Scientist: Near the C-terminal end of this target, a helix carries a tyrosine beside a lysine, a leucine and an asparagine. Its ring can pack and its hydroxyl can hydrogen-bond, so I start there. The target is an antitoxin SocA-like Panacea domain-containing protein from Lactobacillales, and the sequence may be only one domain of it.
Target sequence: MEKKVVFEKIEDLIAHLKNVMRTTSPLRLQKTLYFLYAFYGATYGKICEEQNTENGRISEMSTNYPKKLFAEEFEAWEYGPVIRKVYTDNKNGKYDNLEDNTDKYQDDEMREIMGFIDDLVGTLNKMTEFDLVDRTHEDKAWKTKFDREHKYASPTIDSETLINEYYEKLNAASAI
Starting binder, a 71-residue minibinder: MARRRRRRRRRDETDEFYEELREFVELIEAAKRDPERREEIEELLRELRRYIREIGLVVLRLEFGEDRRRR

Predicted starting complex, target first:
């Protein structure tokens, strides 16, 4: 059956990221995951949107891009979006000895998704951790959920809202 | 330069970004179905990725290529 997400195990993505991020700090990991998720969903993920619902056309004959990079969801924390499971697992040492097995991906679409990941991480590597946090704070997906009066409430950021917000940013940028 | 103005109001629009993505998909799908064009698939995928990358730099407010040297 068709994949619902690119990375059914987010650990596979994290293992790869630890080889390409400029540093492996917990904060940089979380923000990198956030931007990858938002940009992927707003680009490759949108390519297949019509195929799933319109006219009953099936995706076997079309480009095979899952709608989402992974299934995990972000929460709105004071220093930007965080996947709680990733925070906990990282803190407990789960990611200390991961091996990067991405060379096992063979299809054309997956290879290009990995290229997209490496390109975006390369761009994010030019930003400090403060820059990354500040950019996440500009997003309505985070702003509308984070409440300074209840900093630890940590509400879930709606994935569709986040993806659509990034789609609109990309659309606006492409109009130039 | 002409700039501006046209408020193009997105709403009468065709979502130009989505249409560009759809065009890439259509070309890739056509190349998949045509034995003489199957070699184009990797090139089309690279072009799509390049297009996405260029726009993503604008969204992140990192200008394409020029100030990466230092500021």
């Amino acid at each position: 059956m068709e994949k619902k997400v690119v990375f059914e195990k987010i650990e596979d993505l994290i293992a790869h990221l630890k080889n390409v991020m400029r540093t492996t700090s917990p904060l940089r990991l979380q923000k990198t995951l956030y931007f990858l998720y938002a940009f992927y969903g707003a680009t490759y993920g949108k390519i297949c949107e019509e195929q799933n619902t319109e006219n009953g056309r099936i995706s076997e004959m079309s480009t095979n891009y899952p709608k989402k990079l992974f299934a995990e969801e972000f929460e709105a924390w004071e220093y930007g979006p965080v996947i709680r499971k990733v925070y906990t697992d990282n803190k407990n040492g789960k990611y200390d000895n991961l091996e990067d097995n991405t060379d096992k991906y063979q299809d054309d679409e997956m290879r290009e998704i990995m290229g997209f990941i490496d390109d975006l991480v390369g761009t994010l590597n030019k930003m400090t951790e403060f820059d990354l946090v500040d950019r996440t704070h500009e997003d309505k997906a985070w702003k509308t959920k984070f409440d300074r009066e209840h900093k630890y409430a940590s509400p879930t950021i709606d994935s569709e809202t986040l993806i659509n917000e990034y789609y609109e940013k990309l659309n606006a940028a492409s109009a130039i | 330069m002409a700039r501006r103005r046209r408020r193009r109001r997105r709403r009468d629009e065709t979502d130009e970004f989505y249409e560009e993505l759809r065009e890439f998909v259509e070309l890739i799908e056509a190349a998949k179905r045509d034995p003489e064009r199957r070699e184009e698939i990797e090139e089309l995928l690279r072009e799509l990725r390049r297009y996405i990358r260029e726009i993503g730099l604008v969204v992140l407010r990192l200008e394409f290529g020029e100030d990466r040297r230092r500021r």

Colleague: That tyrosine is Y167 on the target. In the starting model, the binder's D15 hydrogen-bonds to it and F17 packs against it. The binder lays two helices on the target: helix 1 runs from Y167 past the target's I47 to its M61 loop, while helix 2 crosses an acidic stretch around E112 and a greasy patch around F39 and L170. Everything here is computed, structures and outcomes alike: each verdict on binding is a prediction drawn from a modelled interface, not a measurement. Each trial is compared with the running best.

Scientist: Trial 1 is I55→E, on helix 2 of the binder. Does it strengthen the binding of the binder to the target?

Colleague: No, binding is predicted to get much weaker, so the starting design stays the running best. I55 packs on the target's L170, A173 and S174. With E55 the model finds no reliable placement, so there are no new contacts to read. The likely reason is that a charged side chain is a poor match for a mostly nonpolar surface.

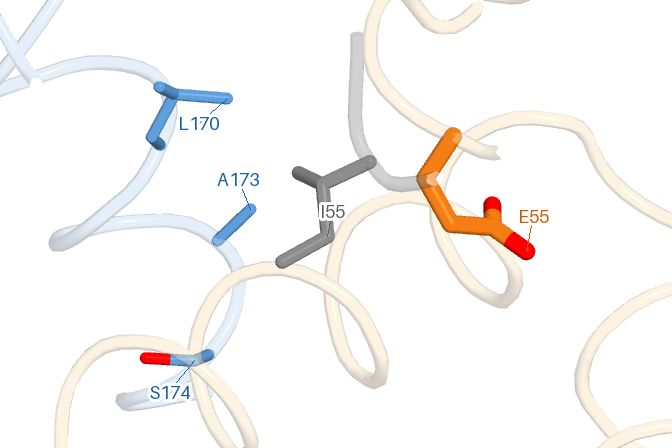
I55→E in close-up, with the old side chain gray, the new one orange, and the target's L170, A173 and S174 blue. Only one of the repeated predictions is pictured each time, with dashes for its possible hydrogen bonds; the text goes by what most predictions agree on, which may be fewer bonds.

Scientist: Trial 2 is L45→Y, also on helix 2. How would you describe its impact on binding?

Colleague: Positive, most likely, and by a plain margin in the prediction. Y45 is carried forward. L45 packs on the target's E112; Y45 keeps that contact and adds packing on D108. Presumably the larger side chain reaches more of this acidic helix, and its polar hydroxyl is at ease there.

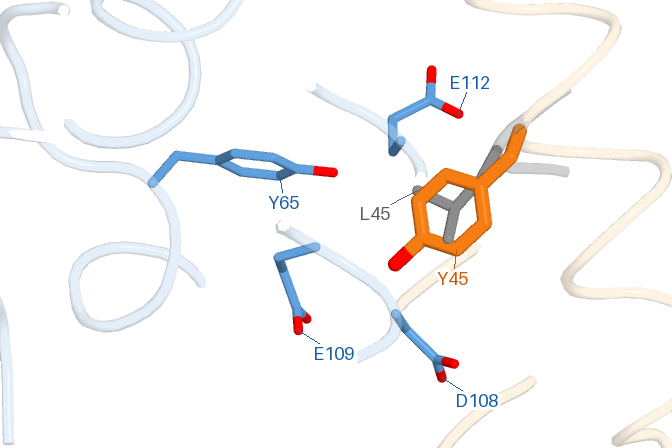
L45→Y in close-up, with the target's Y65, D108, E109 and E112.

Scientist: Trial 3 pairs L48→W with V59→Y, both on helix 2. Helps, hurts, or neutral?

Colleague: Hurts, and badly, by the prediction. The running best is unchanged. L48 packs on the target's Y44. V59 packs on F39, K169 and L170, and its backbone hydrogen-bonds to R135. With both mutations the modelled complex is too uncertain to interpret. Both new side chains are much bulkier, so crowding is a fair inference, but the trial can't say which one does the damage.

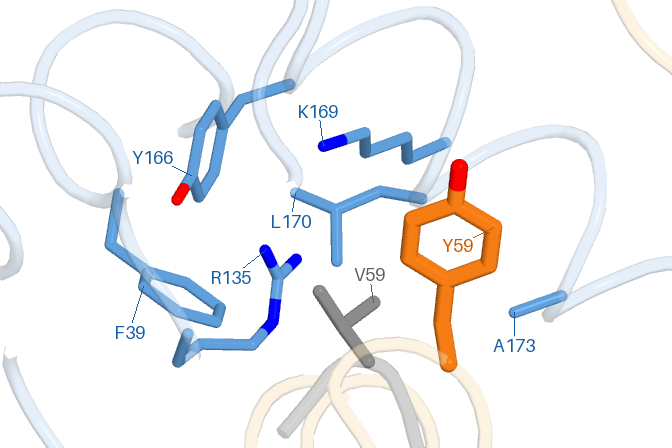
V59→Y in close-up, with the target's F39, R135, Y166, K169, L170 and A173.

Scientist: Trial 4 takes V25→I and R33→Y together on helix 1. I'm wondering whether the change makes this a weaker binder of the target.

Colleague: Yes, a much weaker binder, as predicted, and the running best stands. V25 packs on the target's I47 and M61, while R33 only grazes E60. The model gives no trustworthy arrangement for the pair. V25→I is a mild change and R33 has little contact to lose, so the contacts don't explain so large a drop.

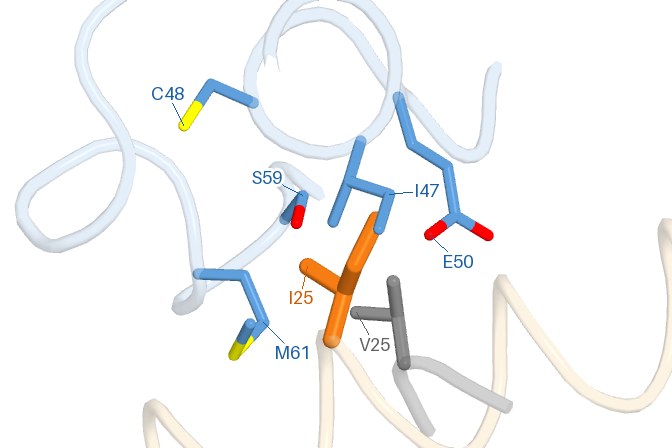
V25→I laid onto the earlier design's pose, with the target's I47, C48, E50, S59 and M61.

Scientist: Trial 5 is R49→K, in the middle of helix 2. Does it strengthen binding?

Colleague: No, the prediction is much weaker binding, and R49 stays. It packs on the target's E112 and G115 and forms salt bridges with E112 and D119. The placement of K49 can't be trusted. Lysine keeps the positive charge, so charge alone doesn't seem to be enough; arginine's larger head group probably matters.

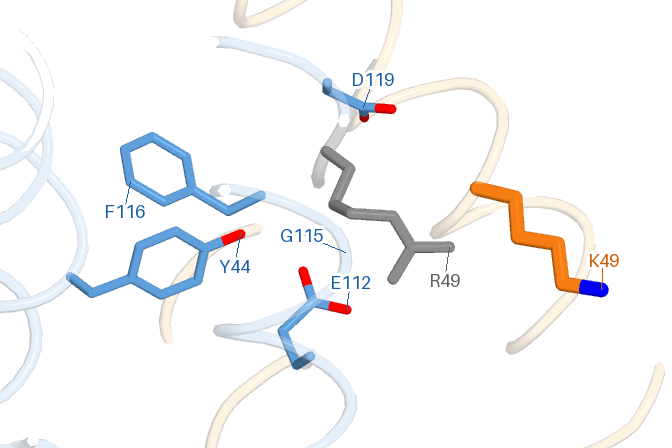
R49→K laid onto the earlier design's pose, with the target's Y44, E112, G115, F116 and D119.

Scientist: Trial 6 returns to I55→E, now with Y45 in the background. What impact on binding would you expect?

Colleague: Negative, most likely, and again large. The running best keeps I55. This time there is a pose to read, but it shifts. E55 holds no steady contact in place of I55's packing on the target's L170, A173 and S174. Elsewhere, F17 loses its contacts with Y167 and N171, while T14 picks up N171 and Y18 reaches the backbone of A42. The inference from trial 1 still fits: a charge sits poorly on this patch.

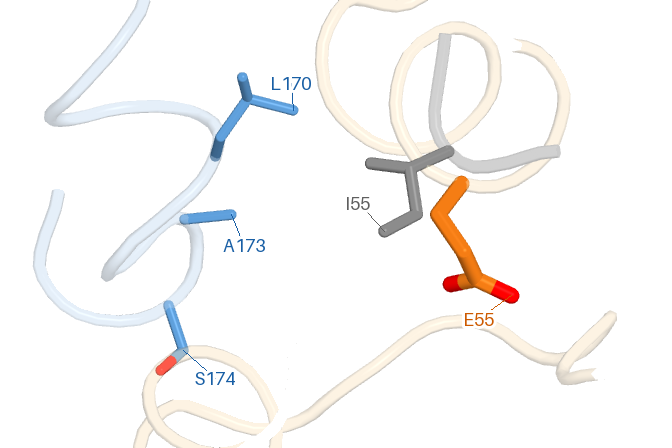
I55→E in the Y45 background, with the target's L170, A173 and S174.

Scientist: Trial 7 is F17→L, near the start of helix 1. How do you rate it: helps, hurts, or neutral?

Colleague: Hurts, with a large predicted loss, so F17 stays. It packs on the target's T43, Y167, L170, N171 and S174, and its backbone hydrogen-bonds to N171. No dependable pose comes back for L17. Leucine is still greasy, so what is missing is probably the aromatic ring and the area it covers.

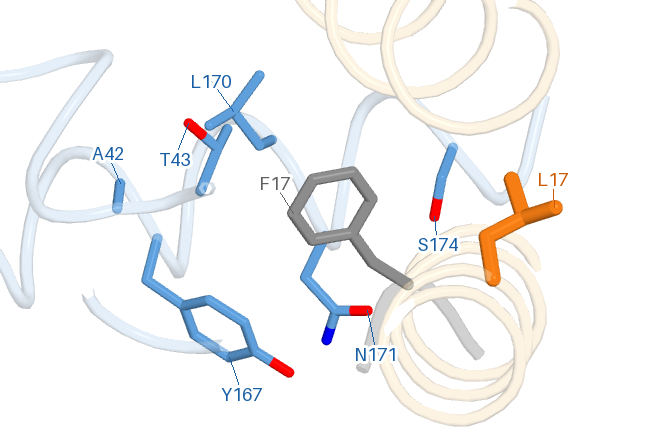
F17→L laid onto the earlier design's pose, with the target's A42, T43, Y167, L170, N171 and S174.

Scientist: Trial 8 is Y18→K, right next door. Might this make the binder a weaker one?

Colleague: Yes, much weaker in the prediction, and Y18 is kept. It packs on the target's E50 and Y167, and its backbone hydrogen-bonds to Y167. The model can't place the lysine version with confidence. A lysine could in principle pair with E50, but it gives up the ring that packs on Y167, which may be the greater loss.

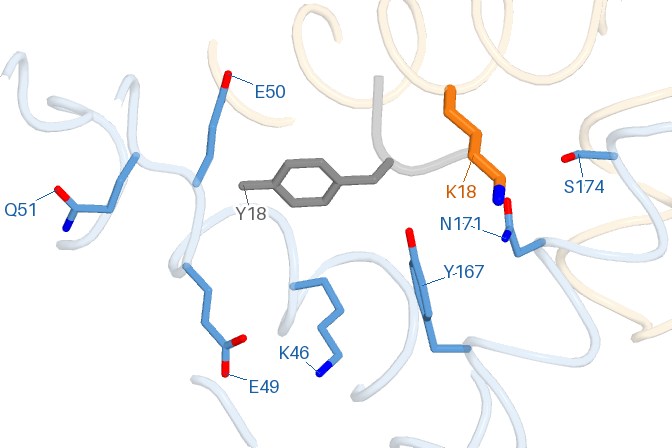
Y18→K laid onto the earlier design's pose, with the target's K46, E49, E50, Q51, Y167, N171 and S174.

Scientist: Trial 9 joins R9→I, in the flexible N-terminal stretch, to R49→K. Does the pair strengthen binding to the target?

Colleague: No, binding is again predicted to be much weaker, and neither mutation is carried forward. R9 has no steady contact with the target to lose. R49 has its packing on E112 and G115 and its salt bridges with E112 and D119. The combined result is unreadable as a pose, but it agrees with trial 5, where R49→K alone gives a similarly large drop.

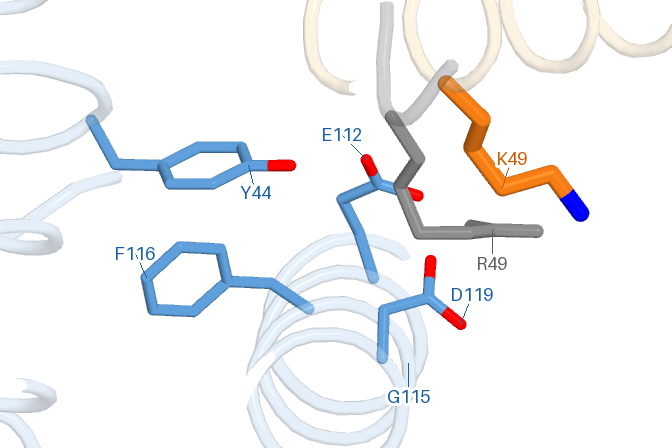
R49→K, from the pair with R9→I, laid onto the earlier design's pose, with the target's Y44, E112, G115, F116 and D119.

Scientist: Trial 10 is E42→S, near the start of helix 2. What would its impact be?

Colleague: Negative, most likely, and large, so E42 remains. It forms a salt bridge with the target's R111. Serine is short and uncharged, so it can't replace that pairing, which is the likeliest reason for the loss. The model offers no firm pose to check it against.

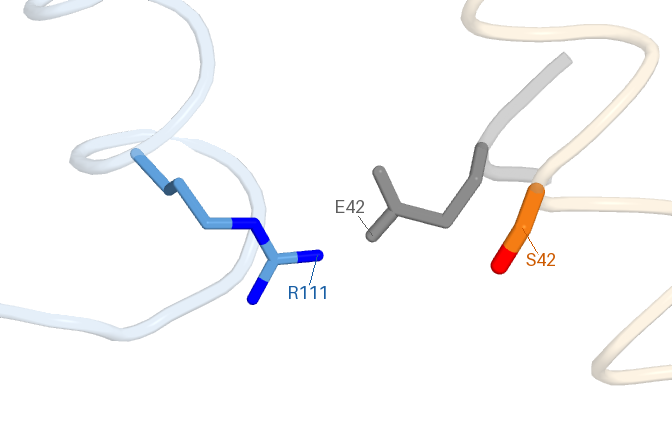
E42→S laid onto the earlier design's pose, with the target's R111.

Scientist: Trial 11 combines K32→R on helix 1 with Y45→A on helix 2. Helps, hurts, or neutral?

Colleague: Hurts, heavily, according to the prediction. The running best keeps K32 and Y45. K32 has a salt bridge with the target's E109, and Y45 packs on D108 and E112. The pose is too unsure to read. R32 would keep its charge while A45 gives up nearly all its side chain, so the alanine is the easier one to suspect, though nothing here separates them.

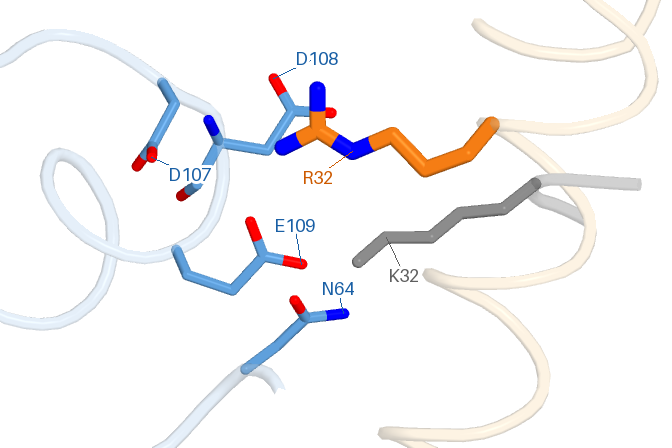
K32→R laid onto the earlier design's pose, with the target's N64, D107, D108 and E109.

Scientist: Trial 12 is R33→L by itself, toward the end of helix 1. Would you call the result a weaker binder?

Colleague: Yes, and much weaker, if the prediction holds. R33 stays. It makes only slight contact with the target's E60, and the model settles on no clear pose for L33. Losing a positive charge near an acidic residue could count against it, but so light a contact doesn't account for a drop this size.

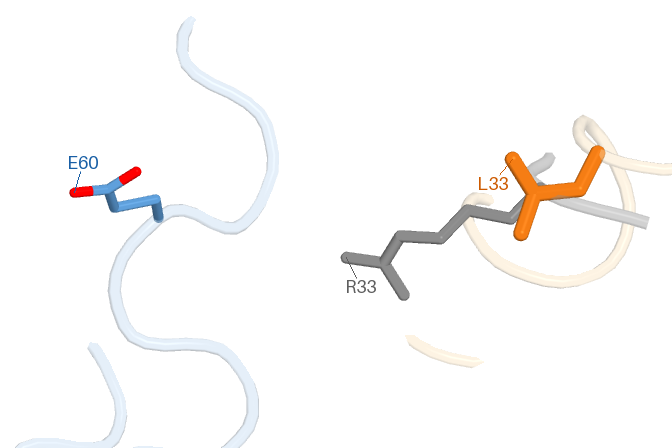
R33→L in close-up, with the target's E60.

Scientist: Trial 13 puts E42→F and L60→M together on helix 2. Does that strengthen binding?

Colleague: No, much weaker binding is predicted, and both original residues stay. E42 has its salt bridge with the target's R111, and L60 packs on F35 and F39. No solid pose emerges. Phenylalanine can't form the salt bridge any more than serine could in trial 10, so that loss may contribute. The share owed to L60→M is unknown.

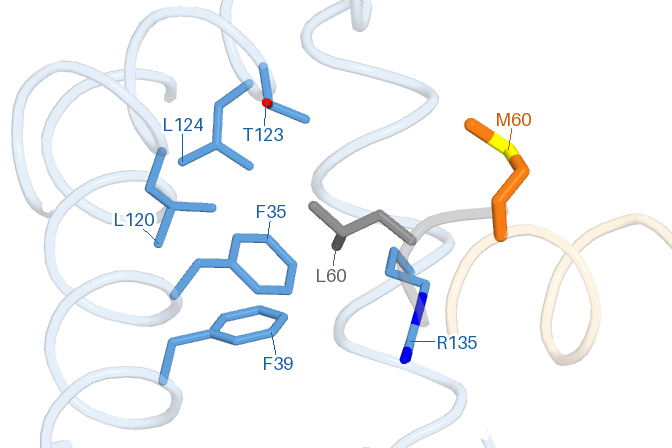
L60→M laid onto the earlier design's pose, with the target's F35, F39, L120, T123, L124 and R135.

Scientist: Trial 14 pairs R22→K on helix 1 with I55→Y on helix 2. How would you describe the impact?

Colleague: Negative, most likely, though by a plain margin rather than a large one. The running best is unchanged. R22 has a salt bridge with the target's E50, and K22 holds no steady contact. Y55 still packs on L170 and S174 and hydrogen-bonds to their backbones, but loses A173. The pose also shifts, and F17 gives up Y167 and N171. Those losses may outweigh Y55's new hydrogen bonds, but the two mutations can't be separated.

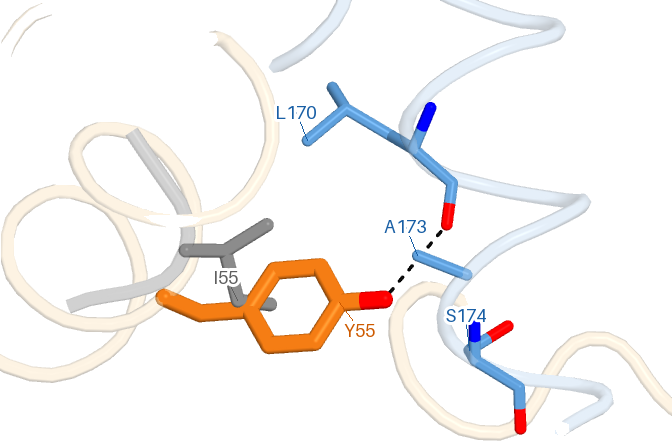
I55→Y in close-up, with the target's L170, A173 and S174.

Scientist: Trial 15 is G56→V, on helix 2. Would you say it helps, hurts, or is neutral?

Colleague: Helps, by a plain margin in the prediction. V56 joins Y45 in the running best. G56 has only a faint touch on the target's F39 and L170, while V56 packs on F39. A small nonpolar side chain where there was none probably covers more of that greasy surface. Elsewhere, E26 now packs on I58 and K32 pairs with D108, while R22 loses its salt bridge with E50.

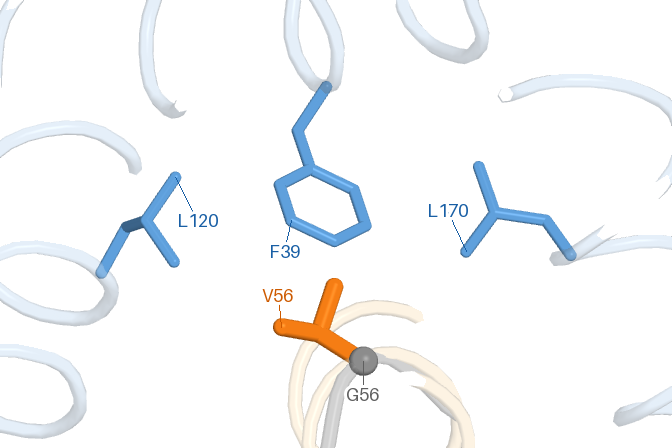
G56→V in close-up, with the target's F39, L120 and L170.

Scientist: Trial 16 changes D15→Y, just before helix 1, and R38→D, at the start of helix 2. Is this a weaker binder than the running best?

Colleague: Yes, plainly weaker, by the prediction, and neither mutation is kept. D15 hydrogen-bonds to the target's Y167 and R38 forms a salt bridge with D108. Both contacts disappear, and F17 also loses its packing on Y167. At position 38, an aspartate facing D108 should repel it, a likely part of the cost. How much comes from D15→Y is open.

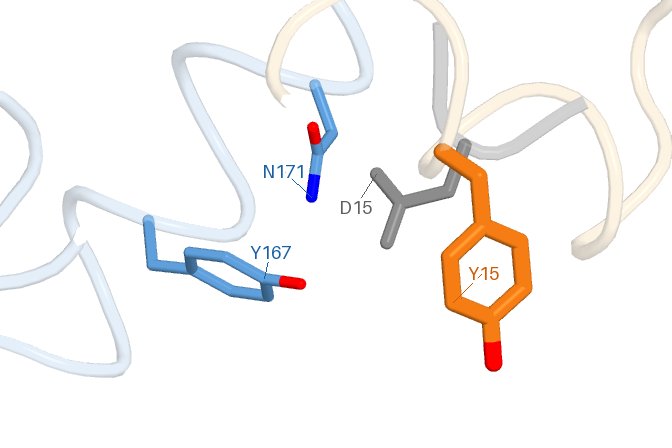
D15→Y in close-up, with the target's Y167 and N171.

Scientist: Trial 17 is R49→K once more, now with Y45 and V56 both present. Does it strengthen binding this time?

Colleague: No, binding is predicted to be weaker, by a plain rather than a large margin. R49 stays. Here the model does place the lysine. R49 packs on the target's E112 and G115 and has a salt bridge with E112; K49 makes only glancing contact with Y44 and E112. That fits the earlier inference that the smaller head group covers less, whatever its charge. R22 regains E50, but Y18 loses its packing there.

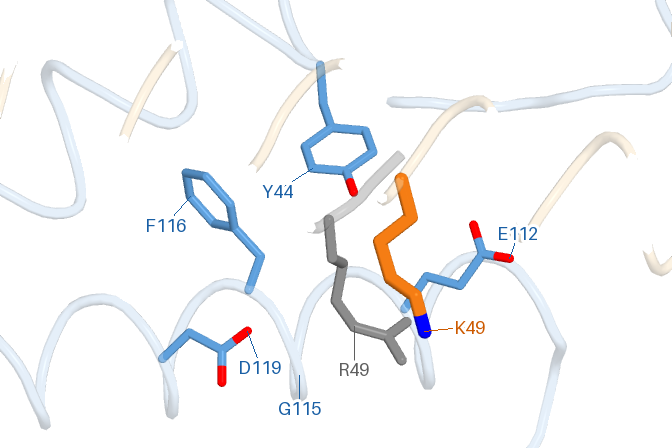
R49→K in the V56 background, with the target's Y44, E112, G115, F116 and D119.

Scientist: Trial 18 is I55→V with L60→Q, both on helix 2. What impact would you predict?

Colleague: Positive, most likely, by a plain margin, and both mutations are carried forward. V55 keeps I55's packing on the target's L170, A173 and S174. L60 packs on F35, F39 and R135; Q60 gives that up for a hydrogen bond to T123. The pose shifts too: E29 gains hydrogen bonds to S62 and to the backbone of T63, while K32 stops packing on D108. A polar side chain suits T123, but the gain belongs to the pair, not to either mutation alone.

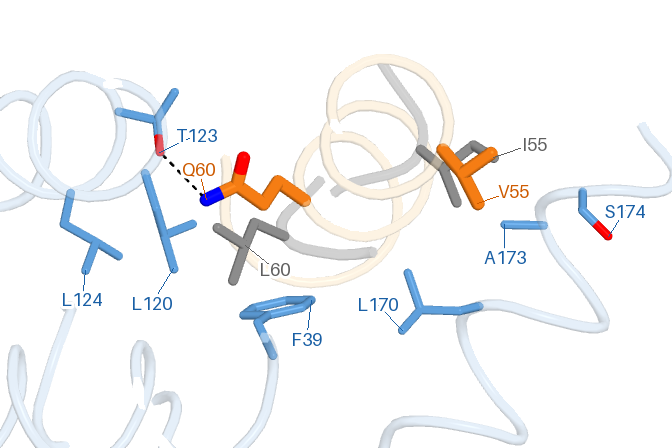
L60→Q and I55→V in close-up, with the target's F39, L120, T123, L124, L170, A173 and S174.

Scientist: That was the last trial. Which design is the overall best?

Colleague: The one from trial 18, carrying Y45, V55, V56 and Q60. It is predicted to bind far better than the starting design, and its modelled interface is confident. Whether it binds in reality is unknown.
Final binder sequence: MARRRRRRRRRDETDEFYEELREFVELIEAAKRDPERREEIEELYRELRRYIREVVLVVQRLEFGEDRRRR

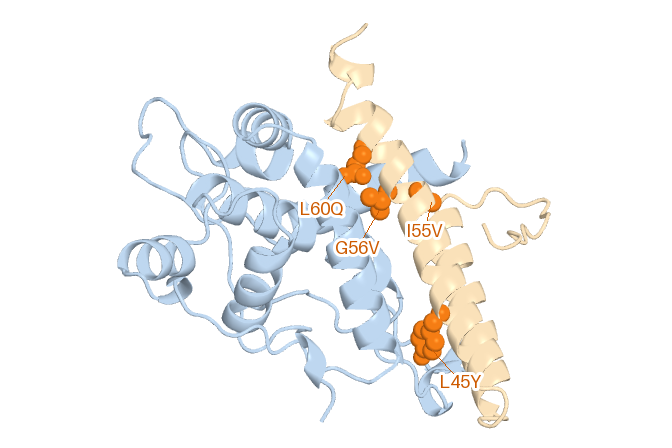
The whole final complex, target pale blue and binder pale orange, with the side chains that differ from the start as orange spheres.

Scientist: So what does this target want from a binder?

Colleague: At the Y167 end, the predictions favor aromatic side chains at binder positions 17 and 18. Leucine at 17 and lysine at 18 each lose heavily on their own. D15's hydrogen bond to Y167 looks worth keeping, though it was only tested alongside R38→D.

Scientist: And the greasy patch around F39, L170 and A173?

Colleague: It favors compact nonpolar side chains. Valine at 56 beats glycine in a clean test. At 55, isoleucine and valine both fit, while glutamate fails twice; tyrosine also loses there, but only in company with R22→K. Bulk at 48 and 59 is suspect, again from a paired trial. Position 60 can be polar, since glutamine reaches T123, though its gain is shared with I55→V.

Scientist: What about the acidic helix, from D108 to D119?

Colleague: It favors positive charge with reach. Arginine at 49 is the clearest case, because lysine is predicted to be worse every time it is tried. R38 and K32 pair with D108 and E109 in the final model, so keeping them charged makes sense, though neither was tested alone. Tyrosine at 45 beats leucine, packing along D108, E109 and E112 and hydrogen-bonding to E109.

Scientist: Does anything remain unexplained?

Colleague: Positions 42 and 33. Replacing E42 costs a lot in both trials, yet its salt bridge with R111 is absent from the final model, so that explanation is shaky. R33 barely meets the target, but both trials that change it do badly. The predictions favor leaving both alone. Above all, avoid a charge against the L170 patch, the loss of an aromatic ring beside Y167, and the assumption that lysine can stand in for arginine at 49.